The target is an Lrp/AsnC ligand binding domain-containing protein from Alphaproteobacteria.

Target sequence: MFVSTSQDGPHRTLTLMETGTLLGFTVRVREDYDVNAVRAVMMVEVVGKSTTQVIRKLRGLTEISALHTTNGNWDLVADIRAASLADFDRVLREVRMIDGVANSETSLLLSSV

Starting minibinder sequence: SILREAHRFFARLFRRLGRRGAGPEEARRRFRRSLRAFLRRNGGRITPDDAILIRIIADNLQTRYLRALARAARAAQ

The two are predicted to dock like this:
Amino acid sequence: MFVSTSQDGPHRTLTLMETGTLLGFTVRVREDYDVNAVRAVMMVEVVGKSTTQVIRKLRGLTEISALHTTNGNWDLVADIRAASLADFDRVLREVRMIDGVANSETSLLLSSV
Amino acid sequence: SILREAHRFFARLFRRLGRRGAGPEEARRRFRRSLRAFLRRNGGRITPDDAILIRIIADNLQTRYLRALARAARAAQ
């Protein structure tokens, strides 16, 4: 069974199943993966009256692919897509250094179900 | 695995800080010191990616602790 496909943008092809003696043995691609990308959801708490400023700063980070206000114990939810774990780590540090960000908590997205 | 060891280590750290009544500034100091020490002690066993994942695990646990302190302070007012 062979799968070979290109992904949107600069993303890599889904990992091929390699068994037996043939290189390039493939599996049908059922979803779009970037095997080197890091996907995460980050919850952000903002100090008092800083929400507009923090949103503006967060939108300046290209790795934040979507940004939402939310209700409950957090103020913002950010969807993060970074090209590498190192880029992701840089983004986390930049977010935590934004004036007005009180706390953040990140859940890495390991796989889609 | 080293990631599971890190989780246990920092979970224990923050449980101990909670029992001692450590405030936010002490908790941040102890976190920075402990993270540095953990990474240095285990440097021969961890990849650069492991170090990042360990930092994320530890940061999340610190955040949970600091938010719990803030909730307790508000409830006492």

Every structure and binding effect described here is a computational prediction, not a measurement.

In the Arg55→Ile + Asn60→Asp variant, predicted recognition of the target was far poorer than in the starting design. Arg55 had formed a salt bridge with target Asp89, while Asn60 had rested against target Glu105 and hydrogen-bonded to the Thr106 backbone. The variant could not be placed reliably, though an acid beside Glu105 was a plausible liability.

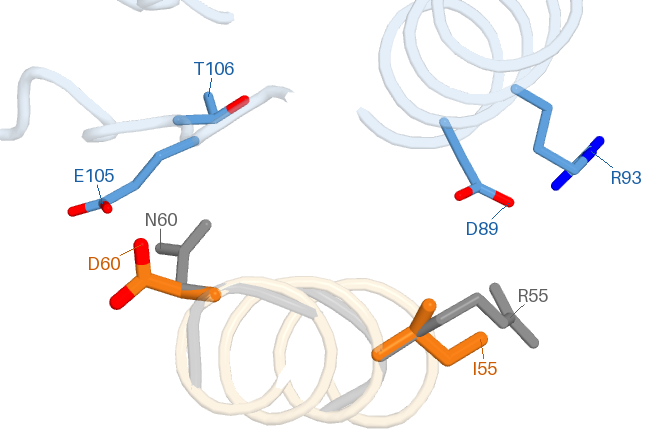
Arg55→Ile + Asn60→Asp on the earlier pose near target Asp89 and Glu105, with old side chains gray, new ones orange and target residues blue. Throughout, dashed lines are the polar contacts of just the one model drawn; the description keeps to bonds found in a majority of the models.

Swapped into the starting design, Arg55→Asp + Asp59→His boosted predicted binding, giving a new running best. Despite lying near target Asp89, Asp55 formed salt bridges with Arg93 and Arg96 on the same target helix. His59 met Arg96, where Asp59 had lacked a steady partner, and binder Ile56 gained target Leu108. Engaging the arginines probably outweighed losing the Asp89 bridge.

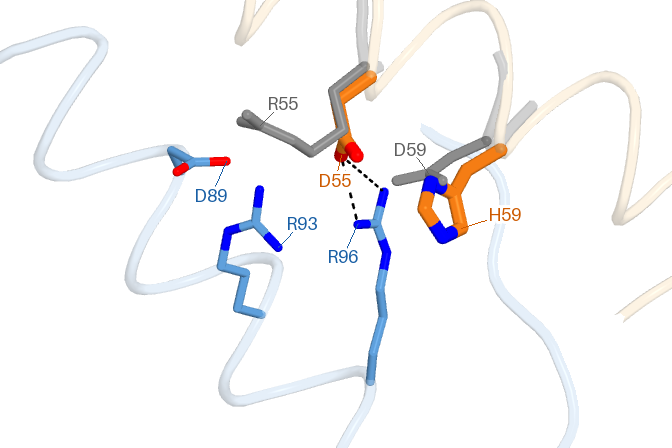
Arg55→Asp + Asp59→His with target Asp89, Arg93 and Arg96.

For this binder, Asp49→Glu + Ile56→Thr hindered modelled binding. Glu49 kept the contact with target Leu85, but binder Leu53 lost it. Ile56 had nestled against target Phe88, Leu92 and Leu108, whereas Thr56 only grazed Phe88, Leu92 and Thr106. A hydroxyl may have suited this hydrophobic patch poorly.

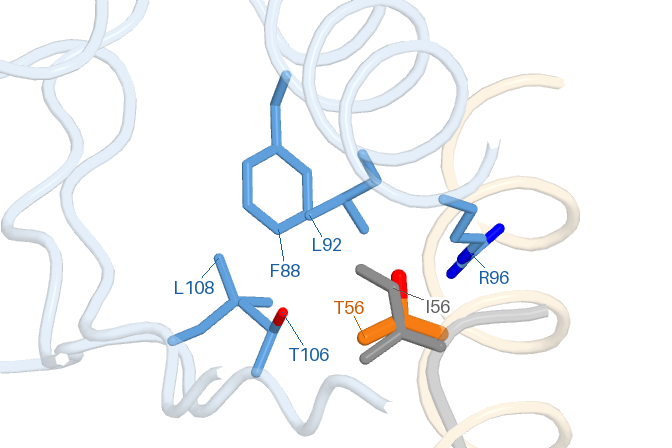
Ile56→Thr with target Phe88, Leu92, Thr106 and Leu108.

The model indicated that Ala11→Pro + Leu53→Tyr strengthened the interface, and both were carried forward. Position 11, in the binder's first helix, had no steady target contact either way. On the third helix, Tyr53 kept target Leu85 and also reached Leu108. The ring's wider hydrophobic coverage was the likelier explanation, although it was not tested alone.

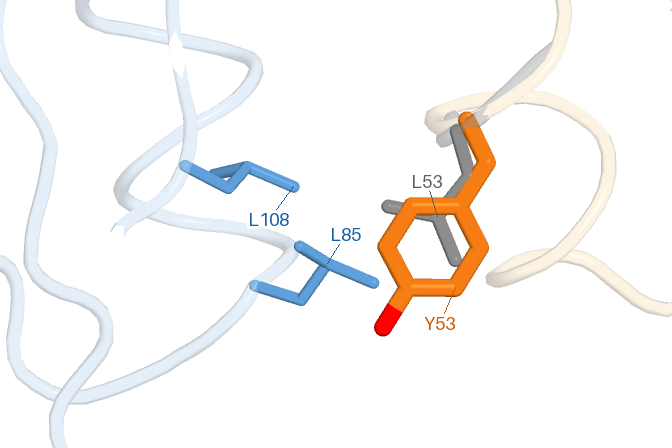
Leu53→Tyr with target Leu85 and Leu108.

With Asp49→Glu + His59→Phe + Arg64→Pro, predicted binding went down sharply, and no dependable pose emerged. Asp49 had touched target Leu85, His59 had hydrogen-bonded to target Ser104, and Arg64 had paired with target Glu105. Phenylalanine and proline could not replace those polar interactions, and proline may also have distorted the third helix.

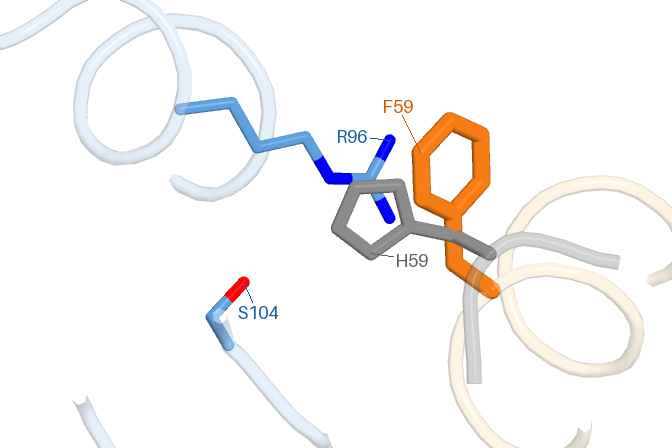
His59→Phe on the earlier pose, with target Arg96 and Ser104.

The binder with His59→Gln + Thr63→Gln was a much weaker predicted hit than the running best. His59 had linked target Arg96 and Ser104, while Thr63 had lain against target Asn103 and Ser104, hydrogen-bonding to the latter's backbone. The variant's placement was uncertain. Flexible glutamines perhaps fitted this strand less well than a ring and a short hydroxyl side chain.

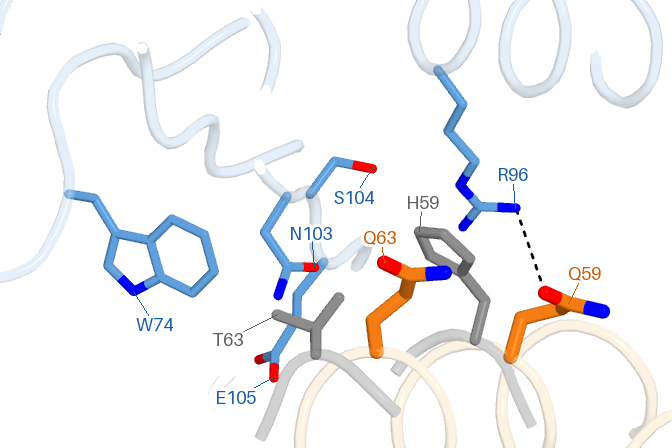
His59→Gln + Thr63→Gln with target Arg96, Asn103 and Ser104.

In the Tyr53→Leu + Asp55→Lys variant, computed recognition fell far below that of the running best. Leu53 retained target Leu85 but not Leu108. Lys55 traded the salt bridge with target Arg96 for one with Asp89. Both mutations undid earlier gains in contact, suggesting again that the arginine was the more useful partner.

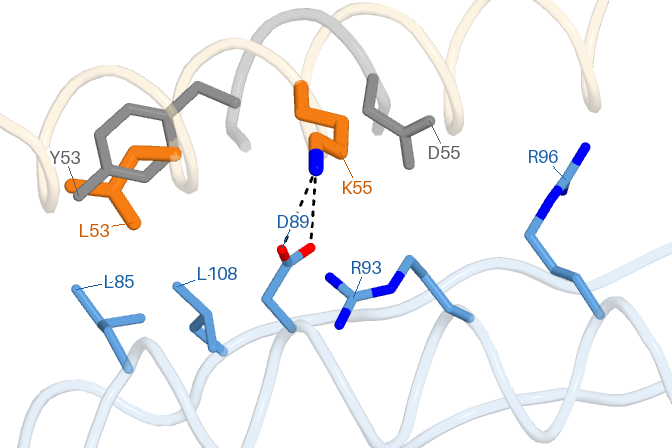
Tyr53→Leu + Asp55→Lys with target Leu85, Asp89, Arg96 and Leu108.

Introduced into the running best, Ile52→Thr + Leu66→Phe + Arg67→Trp severely impaired predicted binding, leaving the pose unresolved. Ile52 had lain against target Leu85 and Asp89, and Leu66 had just brushed target Asn103. Arg67 had bridged to target Glu45, hydrogen-bonded to the Asn73 backbone and contacted Trp74 and Asn103. Lost hydrophobicity, lost charge or added bulk could each have contributed.

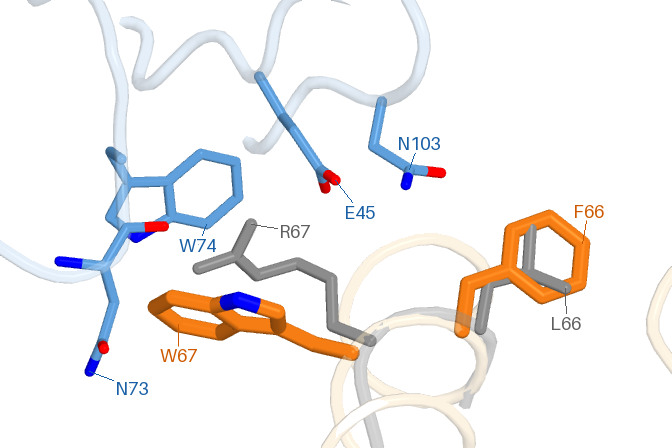
Leu66→Phe + Arg67→Trp on the earlier pose, with target Glu45, Asn73, Trp74 and Asn103.

For this binder, Tyr53→Leu + His59→Asp greatly hindered predicted binding. The model found no trustworthy arrangement without the tyrosine that spanned target Leu85 and Leu108 and the histidine that met target Arg96 and Ser104. Both substitutions restored starting residues, supporting the value of at least one of those rings.

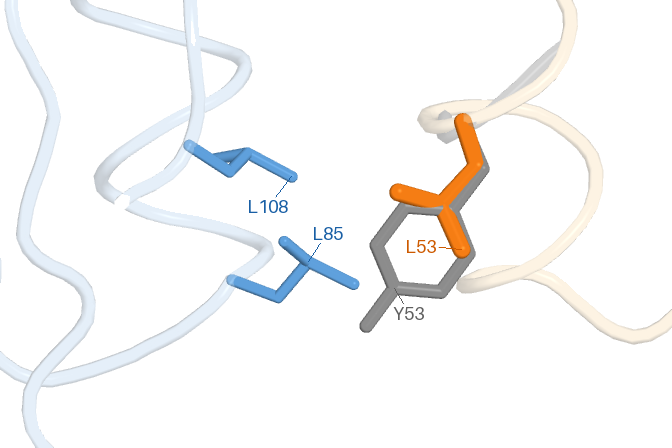
Tyr53→Leu on the earlier pose, with target Leu85 and Leu108.

According to the model, His7→Arg + Leu66→Val strengthened the interface, and this variant became the running best. Neither residue at position 7, in the first helix, held a steady target contact, and Val66 skimmed target Asn103 as Leu66 had. The contacts did not explain the gain.

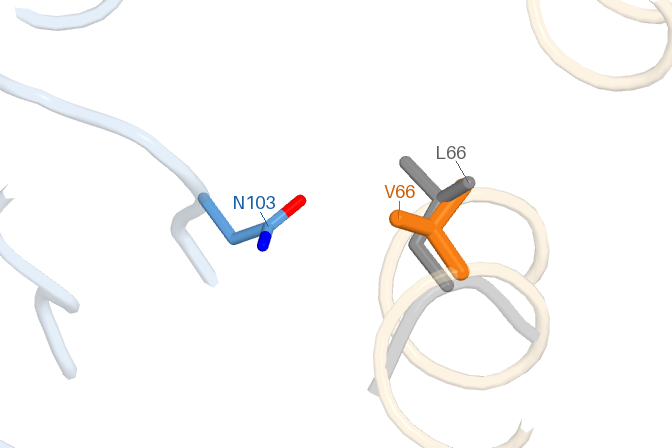
Leu66→Val with target Asn103.

When Gly43→Ala + Ile46→Val + Ile56→Val were made, predicted binding went up, and all three were kept. Binder loop positions 43 and 46 stayed without steady target contacts. Val56 held target Phe88 but gave up Leu92 and Leu108, while binder Ile52 gained Phe88. The smaller, still nonpolar valine may have let the helix settle differently, though the loop changes could also have mattered.

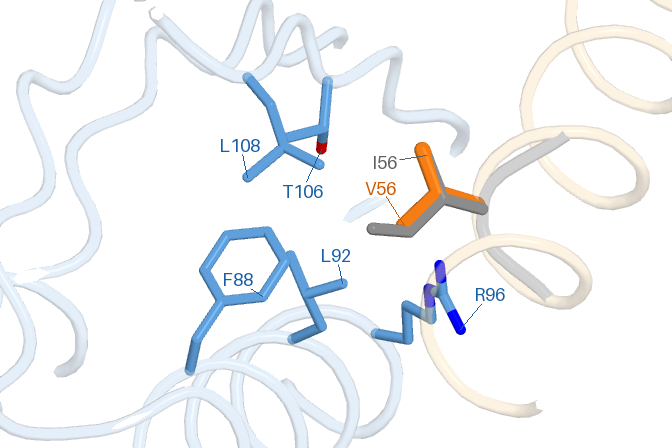
Ile56→Val with target Phe88, Leu92 and Leu108.

The binder with Asp55→Trp + Asn60→Leu was a far weaker hit in the predictions and had no well-defined pose. Asp55 had paired with target Arg93 and Arg96, and Asn60 had hydrogen-bonded to the target's Thr106 backbone. Hydrophobic replacements could reproduce neither interaction, which probably accounted for the drop.

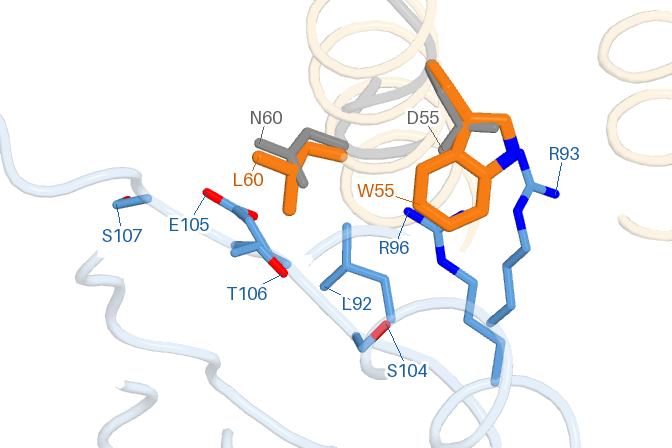
Asp55→Trp + Asn60→Leu on the earlier pose, with target Arg93, Arg96, Glu105 and Thr106.

In the His59→Arg + Arg67→Lys variant, predicted recognition was much poorer than in the running best. Lys67 preserved the contacts with target Glu45, Asn73, Trp74 and Asn103. Arg59, however, lost the hydrogen bond to target Ser104 and put a positive charge beside target Arg96. Binder Asp55 lost its bridge to Arg96, and binder Ile52 and Thr63 lost target Phe88 and Ser104 packing, respectively. Repulsion at position 59 seemed the likelier cause.

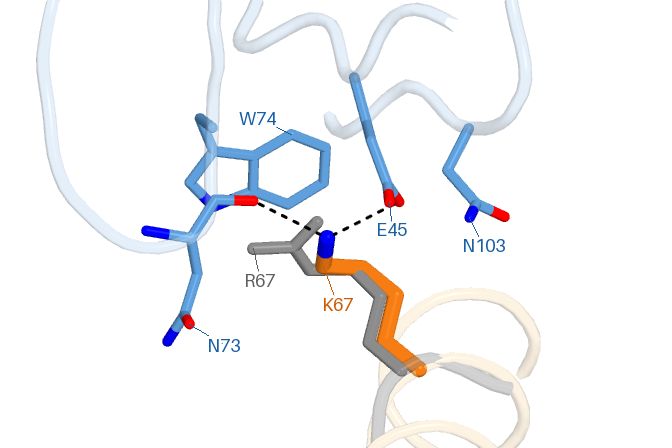
Arg67→Lys with target Glu45, Asn73, Trp74 and Asn103.

Swapped into the running best, Asp49→Trp + Arg67→Leu left predicted binding about the same, and the pair was not kept. Trp49 extended beyond target Leu85 to Val38, Leu108 and Leu110, while Leu67 retained only target Trp74. Binder Val56 moved from target Phe88 to Thr106 and Leu108, and binder Ile52 and Tyr53 lost Leu85. New hydrophobic contact at one end of the helix may have offset these losses.

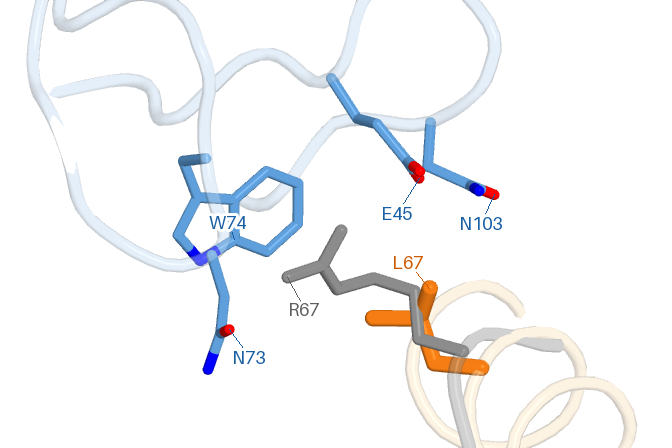
Arg67→Leu with target Glu45, Asn73, Trp74 and Asn103.

For this binder, Asp49→Ser + Arg67→Asn hindered computed binding substantially, and the complex could not be modelled with confidence. Asparagine could not replace the salt bridge from Arg67 to target Glu45. Unlike tryptophan, serine offered little surface near target Leu85, so there was presumably nothing to compensate.

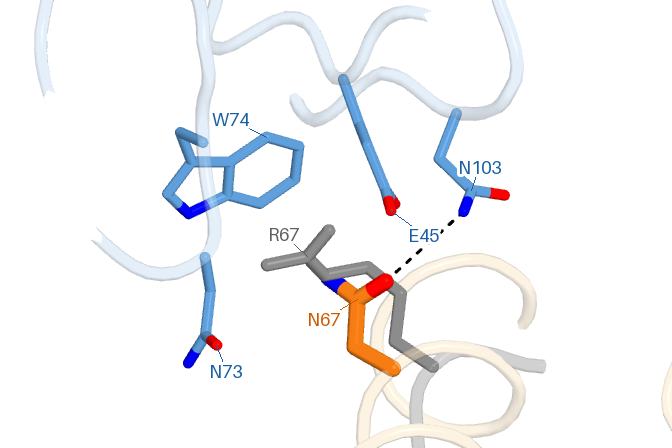
Arg67→Asn with target Glu45, Asn73, Trp74 and Asn103.

The model showed Asp49→Val + Ile52→Glu + His59→Asn weakening the interface greatly. The pose shifted, and Val49 made only glancing contact with target Leu85. Glu52 lost target Phe88 and placed an acid beside target Asp89, a likely source of repulsion. Asn59 still met target Arg96 and hydrogen-bonded to the Ser104 backbone. Binder Tyr53 lost Leu85, and binder Val56 exchanged Phe88 for target Thr106.

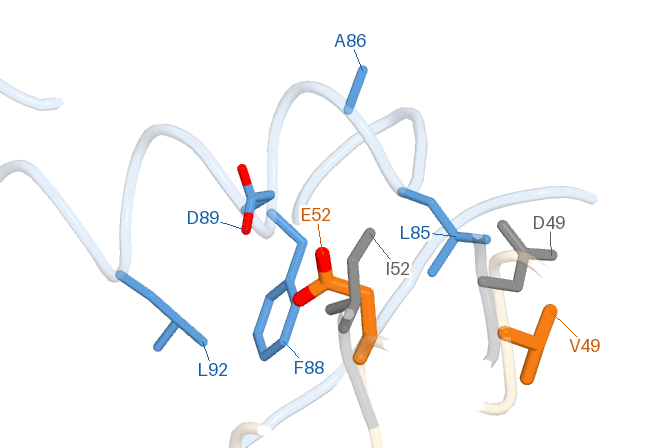
Asp49→Val + Ile52→Glu with target Leu85, Phe88 and Asp89.

With Asn60→Thr + Arg64→Glu, predicted binding went down steeply, with no reliable placement on the target. Both original residues had contacted target Glu105, Arg64 through a salt bridge. Glu64 would have faced a like charge, and the shorter Thr60 may have missed the target's Thr106 backbone.

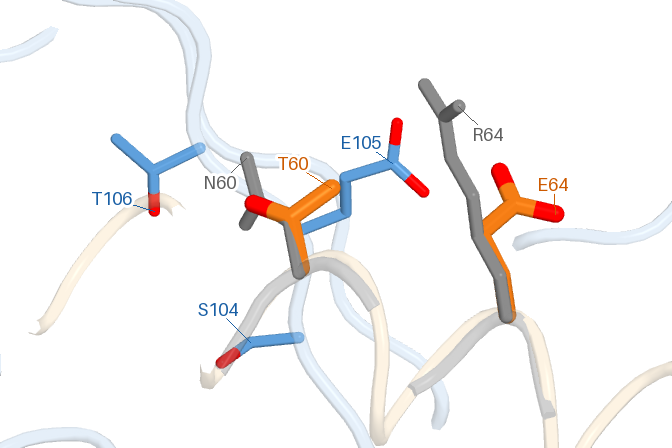
Asn60→Thr + Arg64→Glu on the earlier pose, with target Glu105 and Thr106.

The best design overall carried His7→Arg + Ala11→Pro + Gly43→Ala + Ile46→Val + Leu53→Tyr + Arg55→Asp + Ile56→Val + Asp59→His + Leu66→Val. Its predicted binding was far better than that of the starting design, and its interface was modelled with confidence.

Final sequence: SILREARRFFPRLFRRLGRRGAGPEEARRRFRRSLRAFLRRNAGRVTPDDAIYIDVIAHNLQTRYVRALARAARAAQ

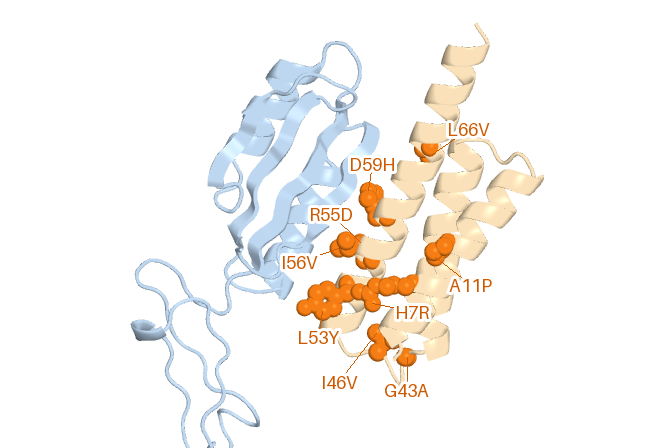
The final complex, with the target pale blue, the binder pale orange and side chains that differ from the start as orange spheres.

The binder's third helix carried nearly the whole interface, with one added hydrogen bond from Arg28 in the second helix to target Asn103. Because mutations always came in groups, the preferences at individual positions remained inferences.

Against target Leu85, Phe88 and Leu108, the predictions favored hydrophobic contact from binder Ile52, Tyr53 and a small nonpolar Val56, with Asp49 alongside Leu85. Near target Arg93 and Arg96, they favored an acid at binder position 55 and histidine at 59, which also reached target Ser104. Along the target strand from Asn103 to Thr106, they favored compact backbone hydrogen-bonding partners, binder Asn60 and Thr63, and a positive Arg64 opposite Glu105. A long basic residue at binder position 67 suited target Glu45, Asn73 and Trp74, although leucine was tolerated when accompanied by Trp49.

The predictions disfavored variants with polar residues at binder positions 52 or 56, a positive charge at 59, an acid at 60 or 64, or proline at 64. They also went against every variant that replaced binder Tyr53, Asp55, His59, Asn60 or Thr63.